Side-chain replacements in a nanobody against a Methylosinus blue copper domain protein

The starting design is a 116-residue nanobody, modelled against a blue (type 1) copper domain-containing protein from Methylosinus.

Target: MRRRVFFWASLLAMSLSLGPGLAAEVRIENFAFAPVHITVRAGDTVVFVNHDQAPHSIIGAMGKEEIFHSPEHVDEDESFDVTLTRPGEVAFRCGLHSHMSGTITVVP

Starting nanobody: EVQLVESGGGLVQAGGSLRLFCAASGFTFGEVVMAWLRQAPGKRREWVALIESDGRAFYADSVKDRFTISRDNAKNTVSLQMNSLKPEDTAIYFCARVTRYGITLWGQGTQVTVSS

Folding the sequences together gives this model.
């Protein structure tokens, strides 16, 4: 649980950039991601929240490029946040339980 | 008809063993994930063990090293061997089918009672 956000803020000092995007939530419950598909805009943050007693991880990729990787154990009631800046399709999965997967569509 | 039917529950003394069975019908069993959950009186239903289609198994910390989940894809069954039982293992035990959408089918449950 050491990494909660990839680089959302550090880029930008100047940011101005101005405002962060909105946050969207994906729950992890009953060994599943809910919802299994979401659409966000570039600059939005996706928050994965683990409501299972079992630990889970979240690994996301665009095509073959891994773009985020949570700690190996996101424990019960913990979360993992990622800010997505690049438009495209992200496939995500749990690294612990092979049936658990979903997608994020990132629009400009 | 799509269903899960649990059996094998009963009354057992602390320190004893019990084996639960779950028979599946009406769906392609060898491609899904199966789980056991339990619910004690007055408590929320909790996860006990999960077994993937390839046989990889995962356990709650409270039962690790005492319980073993296994599956027989030829017979469409999943089982739970429970050793070194404790009074706190007393619960209704449920078999469940798990997909990427979560738990999509429950059995009716089988009672396990562990007396001290």
């Amino acid at each position: 649980m050491r990494r909660r956000v990839f680089f959302w803020a550090s880029l930008l000092a100047m940011s101005l950039s101005l405002g962060p995007g909105l946050a969207a939530e994906v729950r992890i419950e009953n060994f599943a991601f809910a919802p299994v598909h979401i659409t966000v805009r570039a600059g939005d943050t996706v928050v994965f929240v683990n409501h299972d007693q079992a630990p889970h991880s979240i690994i996301g990729a665009m095509g073959k490029e891994e773009i985020f990787h949570s700690p190996e154990h996101v424990d019960e009631d913990e979360s993992f946040d990622v800010t997505l800046t690049r438009p495209g399709e992200v496939a995500f999965r749990c690294g612990l339980h092979s049936h658990m997967s979903g997608t994020i569509t990132v629009v400009p | 008809e799509v269903q899960l039917v649990e059996s094998g529950g009963g009354l057992v003394q602390a320190g004893g063993s019990l084996r639960l069975f779950c028979a599946a019908s009406g769906f392609t069993f060898g491609e899904v994930v199966m789980a056991w959950l339990r619910q004690a009186p007055g408590k929320r239903r909790e996860w006990v063990a999960l077994i993937e289609s390839d046989g990889r198994a995962f356990y709650a910390d409270s039962v690790k090293d005492r319980f073993t989940i296994s599956r027989d894809n030829a017979k469409n069954t999943v089982s739970l061997q429970m050793n070194s039982l404790k009074p706190e293992d007393t619960a209704i035990y449920f078999c469940a089918r798990v997909t990427r959408y979560g738990i999509t089918l429950w059995g009716q449950g089988t009672q396990v009672t562990v007396s001290s």

Numbering runs sequentially along each chain, without an antibody scheme. The nanobody's framework residue W47 lies against target F31 and A54. In CDR1, V33 meets target H99. In CDR2, L50 rests on target F31, E52 hydrogen-bonds to target S98, and F58 leans on target H97. In CDR3, Y101 and I103 reach target V36 and N30, respectively.

All structures and effects on binding here are computed, not measured. Each replacement is made in the nanobody and compared with the working design, the best so far.

1. L50 rests on the ring of target F31. In what direction, if any, would L50→Q move predicted binding? Sharply downward. The model finds no reliable docking arrangement, probably because a polar amide is a poor substitute for leucine against an aromatic ring.

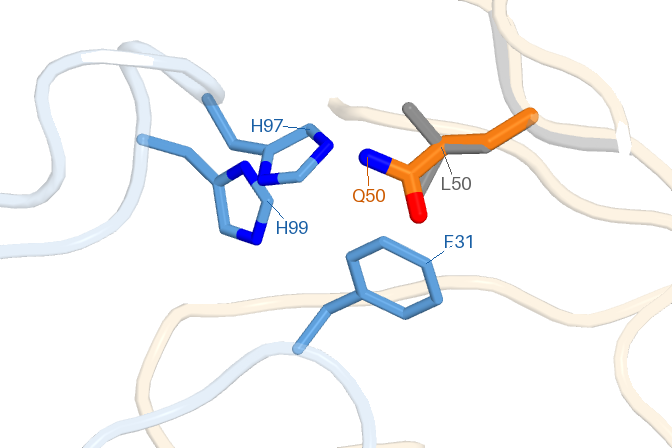
L50→Q overlaid on the earlier pose near target F31, H97 and H99, with the old side chain gray, the new one orange and target residues blue. Each close-up shows one of several predicted models, with close polar atoms joined by dashes; only those that persist from model to model count as bonds in the text.

2. Does L50→F, at the same contact with target F31, reduce predicted affinity? Yes, it reduces it, and the pose becomes uncertain. Phenylalanine is still hydrophobic, so its larger, rigid ring may simply not fit the space leucine occupies.

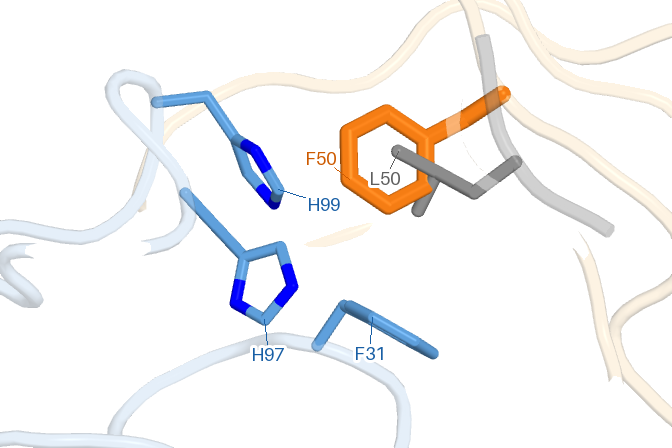
L50→F beside target F31, H97 and H99.

3. With L50→T facing target F31, is the design expected to gain or lose affinity? It loses a great deal, and no dependable pose emerges. Threonine is shorter and partly polar, so it probably leaves the ring poorly covered.

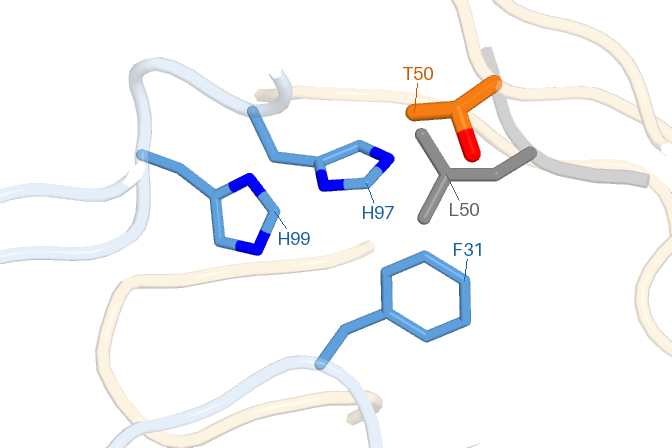
L50→T beside target F31, H97 and H99.

4. F58 leans on target H97, while nanobody G102 grazes target N30 and A32. Which way would F58→Q with G102→H move predicted binding? Far downward, leaving the docking unresolved. Losing the aromatic contact or crowding the glycine site could each be responsible; this design cannot separate them.

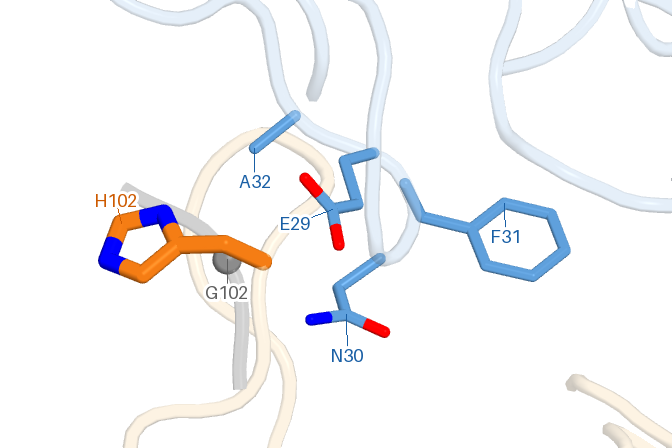
G102→H overlaid on the earlier pose, near target E29, N30, F31 and A32.

5. E52 hydrogen-bonds to the side chain and backbone of target S98. Does E52→K lower predicted affinity? Yes, severely, and the model cannot place the nanobody with confidence. A carboxylate accepts hydrogen bonds whereas lysine's charged amine only donates them, which likely breaks this attachment.

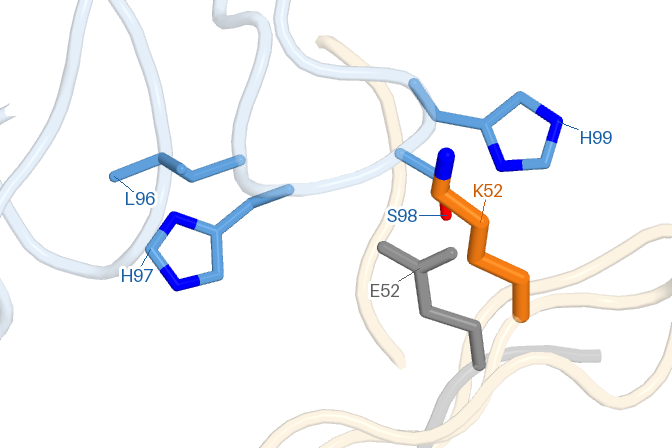
E52→K beside target L96, H97, S98 and H99.

6. Nanobody F29 has no steady target contact, R56 brushes target L96 and S98, and R100 skims the patch around target V36 and S101. Does combining F29→L, R56→K and R100→A gain or lose predicted affinity? It loses affinity, and the pose is in doubt. Such faint contacts do not explain the loss, and no single replacement can be blamed.

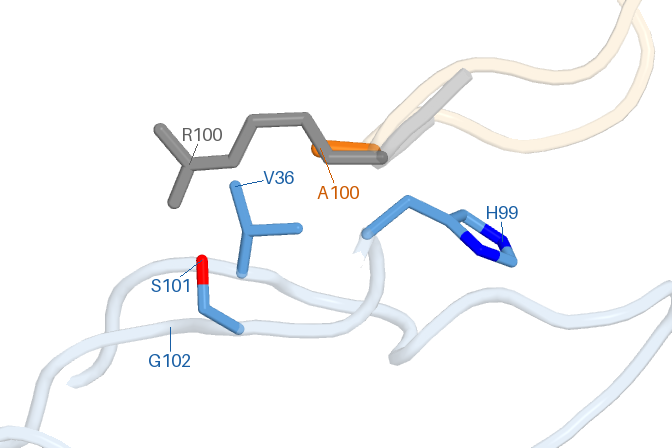
R100→A near target V36, H99, S101 and G102.

7. E52 holds target S98, nanobody V98 lightly meets target N30, F31 and H99, and nanobody G102 grazes target N30 and A32. Where would E52→P, V98→L and G102→L take predicted binding? Steeply downward, with no trustworthy pose. Proline cannot reproduce glutamate's hydrogen bonds and both leucines add bulk, so several causes are plausible.

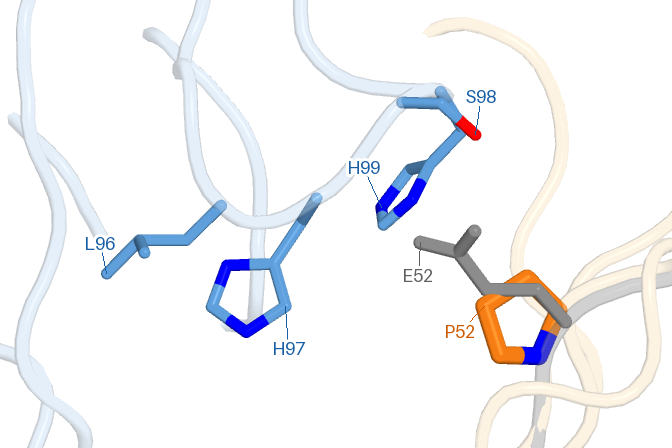
E52→P overlaid on the earlier pose, near target L96, H97, S98 and H99.

8. Does L50→H, against target F31, weaken predicted binding? Yes, greatly, and the docking is unsettled. Histidine is both a ring and polar. Together with the glutamine, phenylalanine and threonine results, this suggests that the site needs leucine's shape as well as its hydrophobicity.

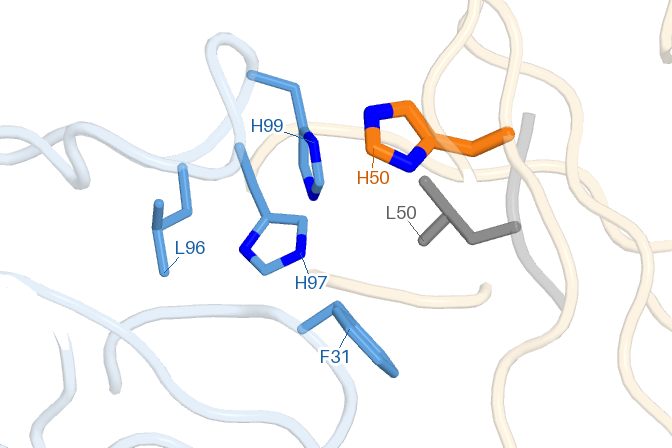
L50→H beside target F31, L96, H97 and H99.

9. F58 leans on target H97, R100 skims target V36 and its surroundings, and Y101 lies against that same valine. Is affinity predicted to rise or fall with F58→L, R100→I and Y101→H? Neither; it is roughly conserved, and the working design stands. L58 keeps the contact with target H97 and I100 settles on target V36, while H101 only grazes target A32 and V36. Nanobody R56 and I103 gain hydrogen bonds to the backbone of target L96 and N30, respectively. Gains and losses may cancel.

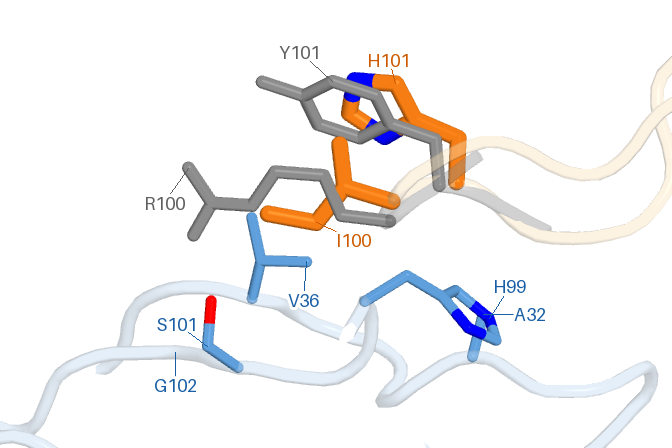
R100→I and Y101→H near target A32, V36, H99, S101 and G102.

10. Nanobody G102 sits just within reach of target N30 and A32. In what direction would G102→L alone move predicted binding? Strongly downward, with no credible pose. There may be no room for a side chain, or CDR3 may need glycine's backbone freedom. This replacement could suffice to explain the loss in design 7.

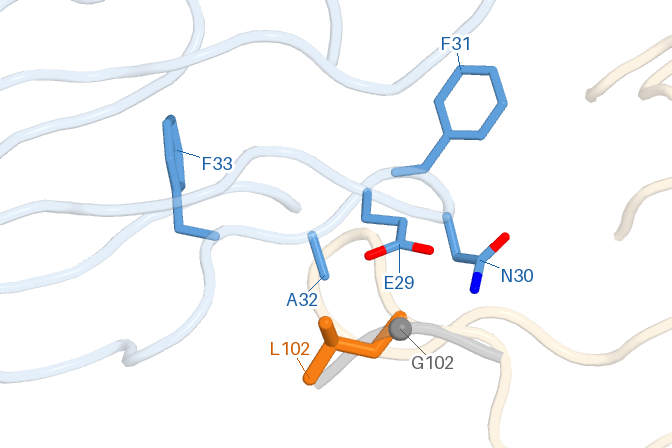
G102→L overlaid on the earlier pose, near target E29, N30, F31, A32 and F33.

11. Nanobody M34, in CDR1, makes no steady contact with the target. Does M34→V reduce predicted affinity? No, it raises it, and this becomes the working design. V34 also stays clear of the target, so its contacts offer no explanation. This position usually points into a nanobody's core, where valine might subtly reposition neighboring interface residues.

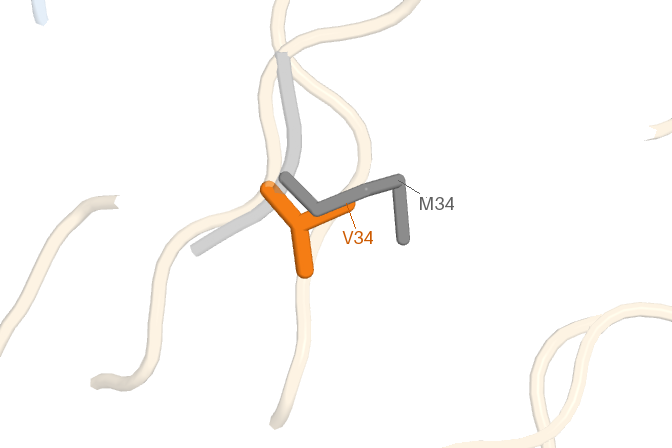
M34→V, with no target residue close enough to be drawn.

12. F58 rests on target H97, and R100 makes only glancing contacts around target V36 and S101. Does F58→D with R100→L gain or lose predicted affinity? It gains a great deal, and both are carried forward. D58 stays against target H97 and adds a hydrogen bond to it, while L100 nestles against target V36 and S101. Nanobody R56 loses a hydrogen bond to target S98. A carboxylate plausibly suits the histidine and leucine the partly nonpolar patch, but their shares of the gain are unknown.

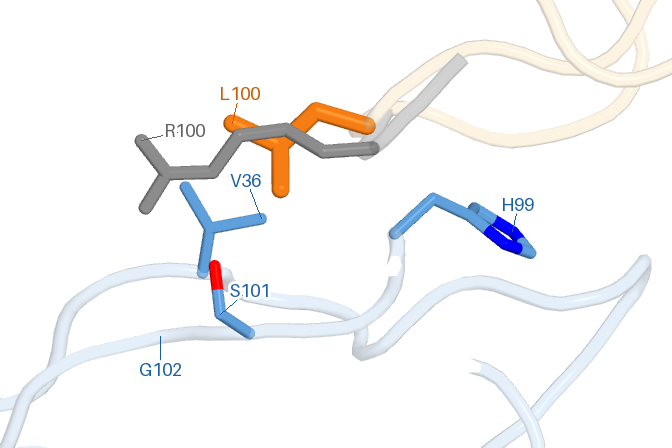
R100→L near target V36, H99, S101 and G102.

13. Nanobody V32 (CDR1) and T104 (CDR3) have no steady target contacts, and R56 brushes target S98. Which way would V32→P, R56→K and T104→D shift predicted binding? Upward, and all three join the working design. P32 and D104 remain off the interface, K56 brushes target L96, and nanobody E52 now presses against target H99. The loops may be settling differently, though no one replacement can take the credit.

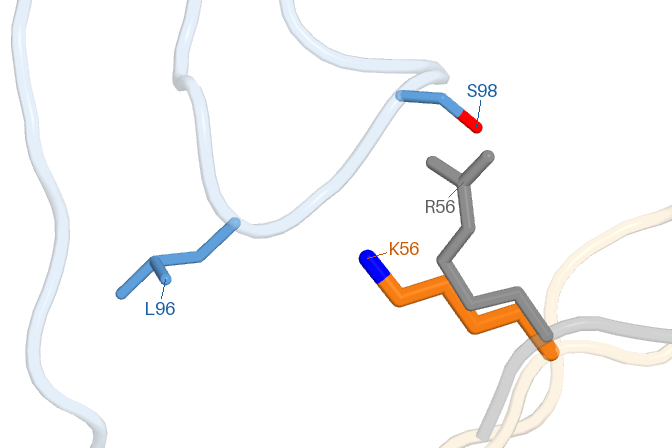
R56→K near target L96 and S98.

14. Does G102→T, where the nanobody's glycine grazes target N30 and A32, cut predicted affinity? Yes, drastically, and no convincing pose remains. Even a modest side chain fares poorly here, supporting the idea that close clearance or loop geometry requires glycine.

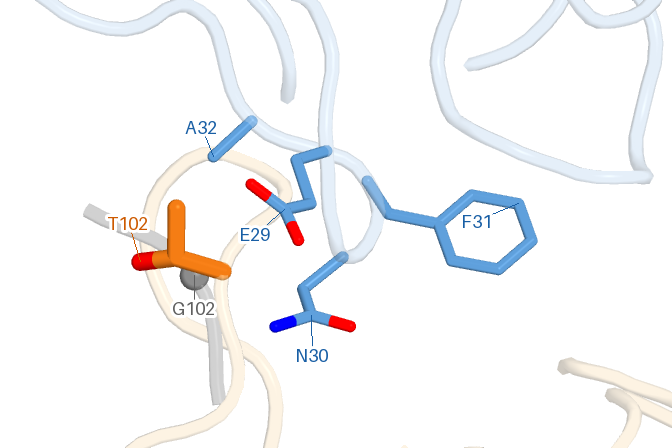
G102→T overlaid on the earlier pose, near target E29, N30, F31 and A32.

15. D58 hydrogen-bonds to target H97. Would D58→S be expected to gain or lose affinity? It loses affinity. S58 hardly reaches the histidine, and the backbone hydrogen bond between nanobody R45 and target Q53 also disappears. This single replacement suggests that aspartate's reach and charge contribute, and that polarity alone is not enough.

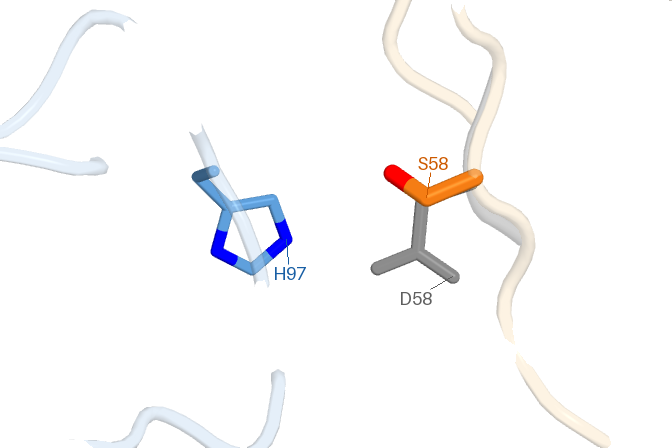
D58→S beside target H97.

16. D58 bonds to target H97, nanobody V98 now lies against target H99, and L100 covers target V36 and S101. Where would D58→E, V98→K and L100→P send predicted binding? Far downward, with the docking uncertain. A longer acid, a charge at a close nonpolar contact and a proline constraining CDR3 could each do harm, and their effects cannot be separated.

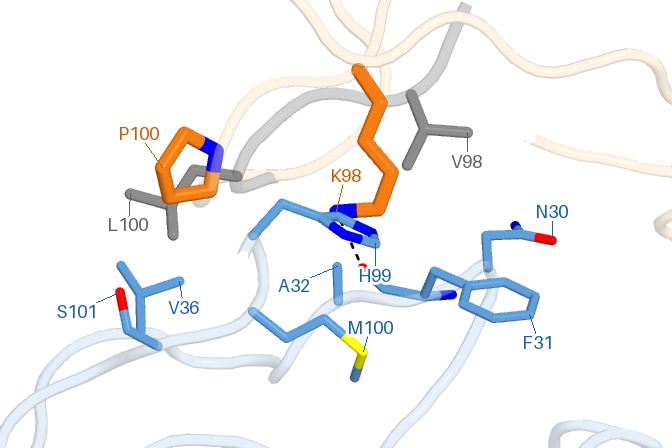
V98→K and L100→P near target N30, F31, A32, V36, H99, M100 and S101.

17. Nanobody I103 rests against target N30. Does I103→E reduce predicted affinity? Yes, it does. E103 still lies against the asparagine, so lost contact is not the explanation. The carboxylate may pay for shedding water without gaining a hydrogen bond in return.

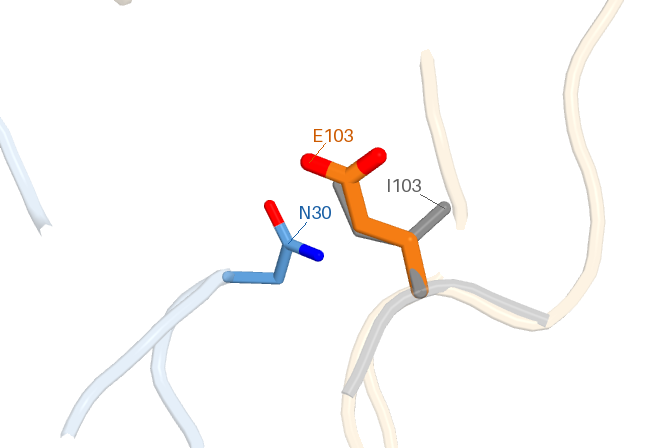
I103→E beside target N30.

18. Nanobody V33 lies against target H99. Is V33→T predicted to gain or lose affinity? It loses affinity, although T33 keeps the contact and adds a hydrogen bond to the histidine. Nanobody E52 gives up its own bond to that side chain, instead leaning on and bonding to target S98. The hydroxyl may be displacing a better partner, so a new hydrogen bond need not be a net gain.

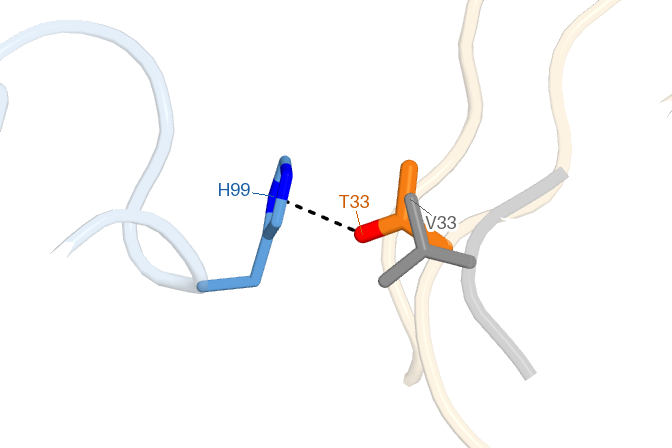
V33→T beside target H99.

19. E52 lies against target H97 and H99, bonding to the backbone of target S98 and H99 and to the H99 side chain. Nanobody V98 also meets target H99, and Y101 covers target V36. In what direction would E52→H, V98→I and Y101→D move predicted binding? Sharply downward. H52 only brushes target S98 and H99, I98 shifts to target F31, and D101 just grazes target A32. Nanobody R45 also loses its backbone bond to target Q53. Losing the glutamate's network is a likely contributor, though it is not isolated here.

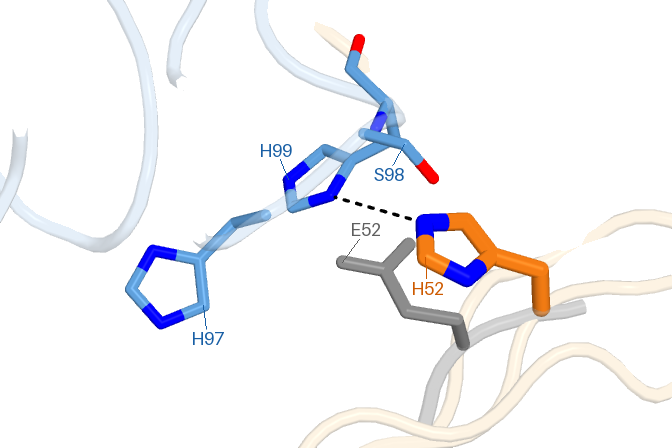
E52→H beside target H97, S98 and H99.

The best design overall is design 13, which carries V32→P, M34→V, R56→K, F58→D, R100→L and T104→D. Its interface is modelled with confidence, and it is predicted to bind far better than the starting nanobody.

Final nanobody: EVQLVESGGGLVQAGGSLRLFCAASGFTFGEPVVAWLRQAPGKRREWVALIESDGKADYADSVKDRFTISRDNAKNTVSLQMNSLKPEDTAIYFCARVTLYGIDLWGQGTQVTVSS

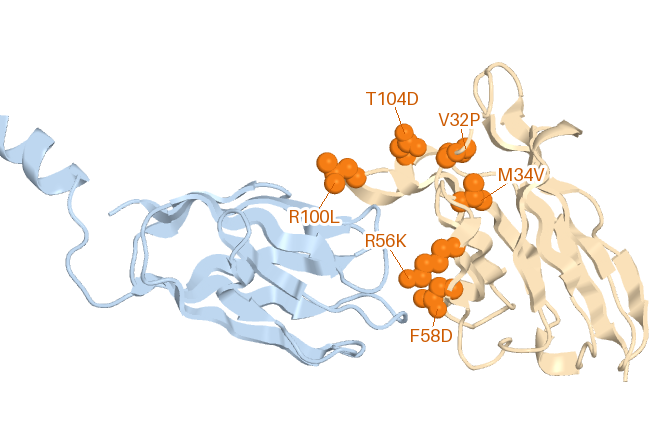
The whole final complex, with the target pale blue, the nanobody pale orange and side chains that differ from the start as orange spheres.

The predictions favor short-reaching, well-placed partners for the target's H97 to H99 loop: glutamate at nanobody position 52 for its backbone and H99, aspartate at 58 for H97, and valine at 33 against H99. Nanobody V98 also sits against that histidine, though it was never varied alone.

Elsewhere they favor fitted hydrophobic side chains. Nanobody L50 and W47 cover target F31, L100 and Y101 cover target V36, and I103 meets target N30. The framework adds contacts that were never varied directly: R44 forms a salt bridge with target E76, and R45 and W47 make backbone hydrogen bonds to target Q53.

The predictions argue against polar or aromatic replacements at nanobody position 50, reversing the charge at 52, shortening 58 to serine, and placing a hydroxyl at 33 or an acid at 103. Nanobody position 102 is best left as glycine, since every design with a side chain there is predicted to bind far worse.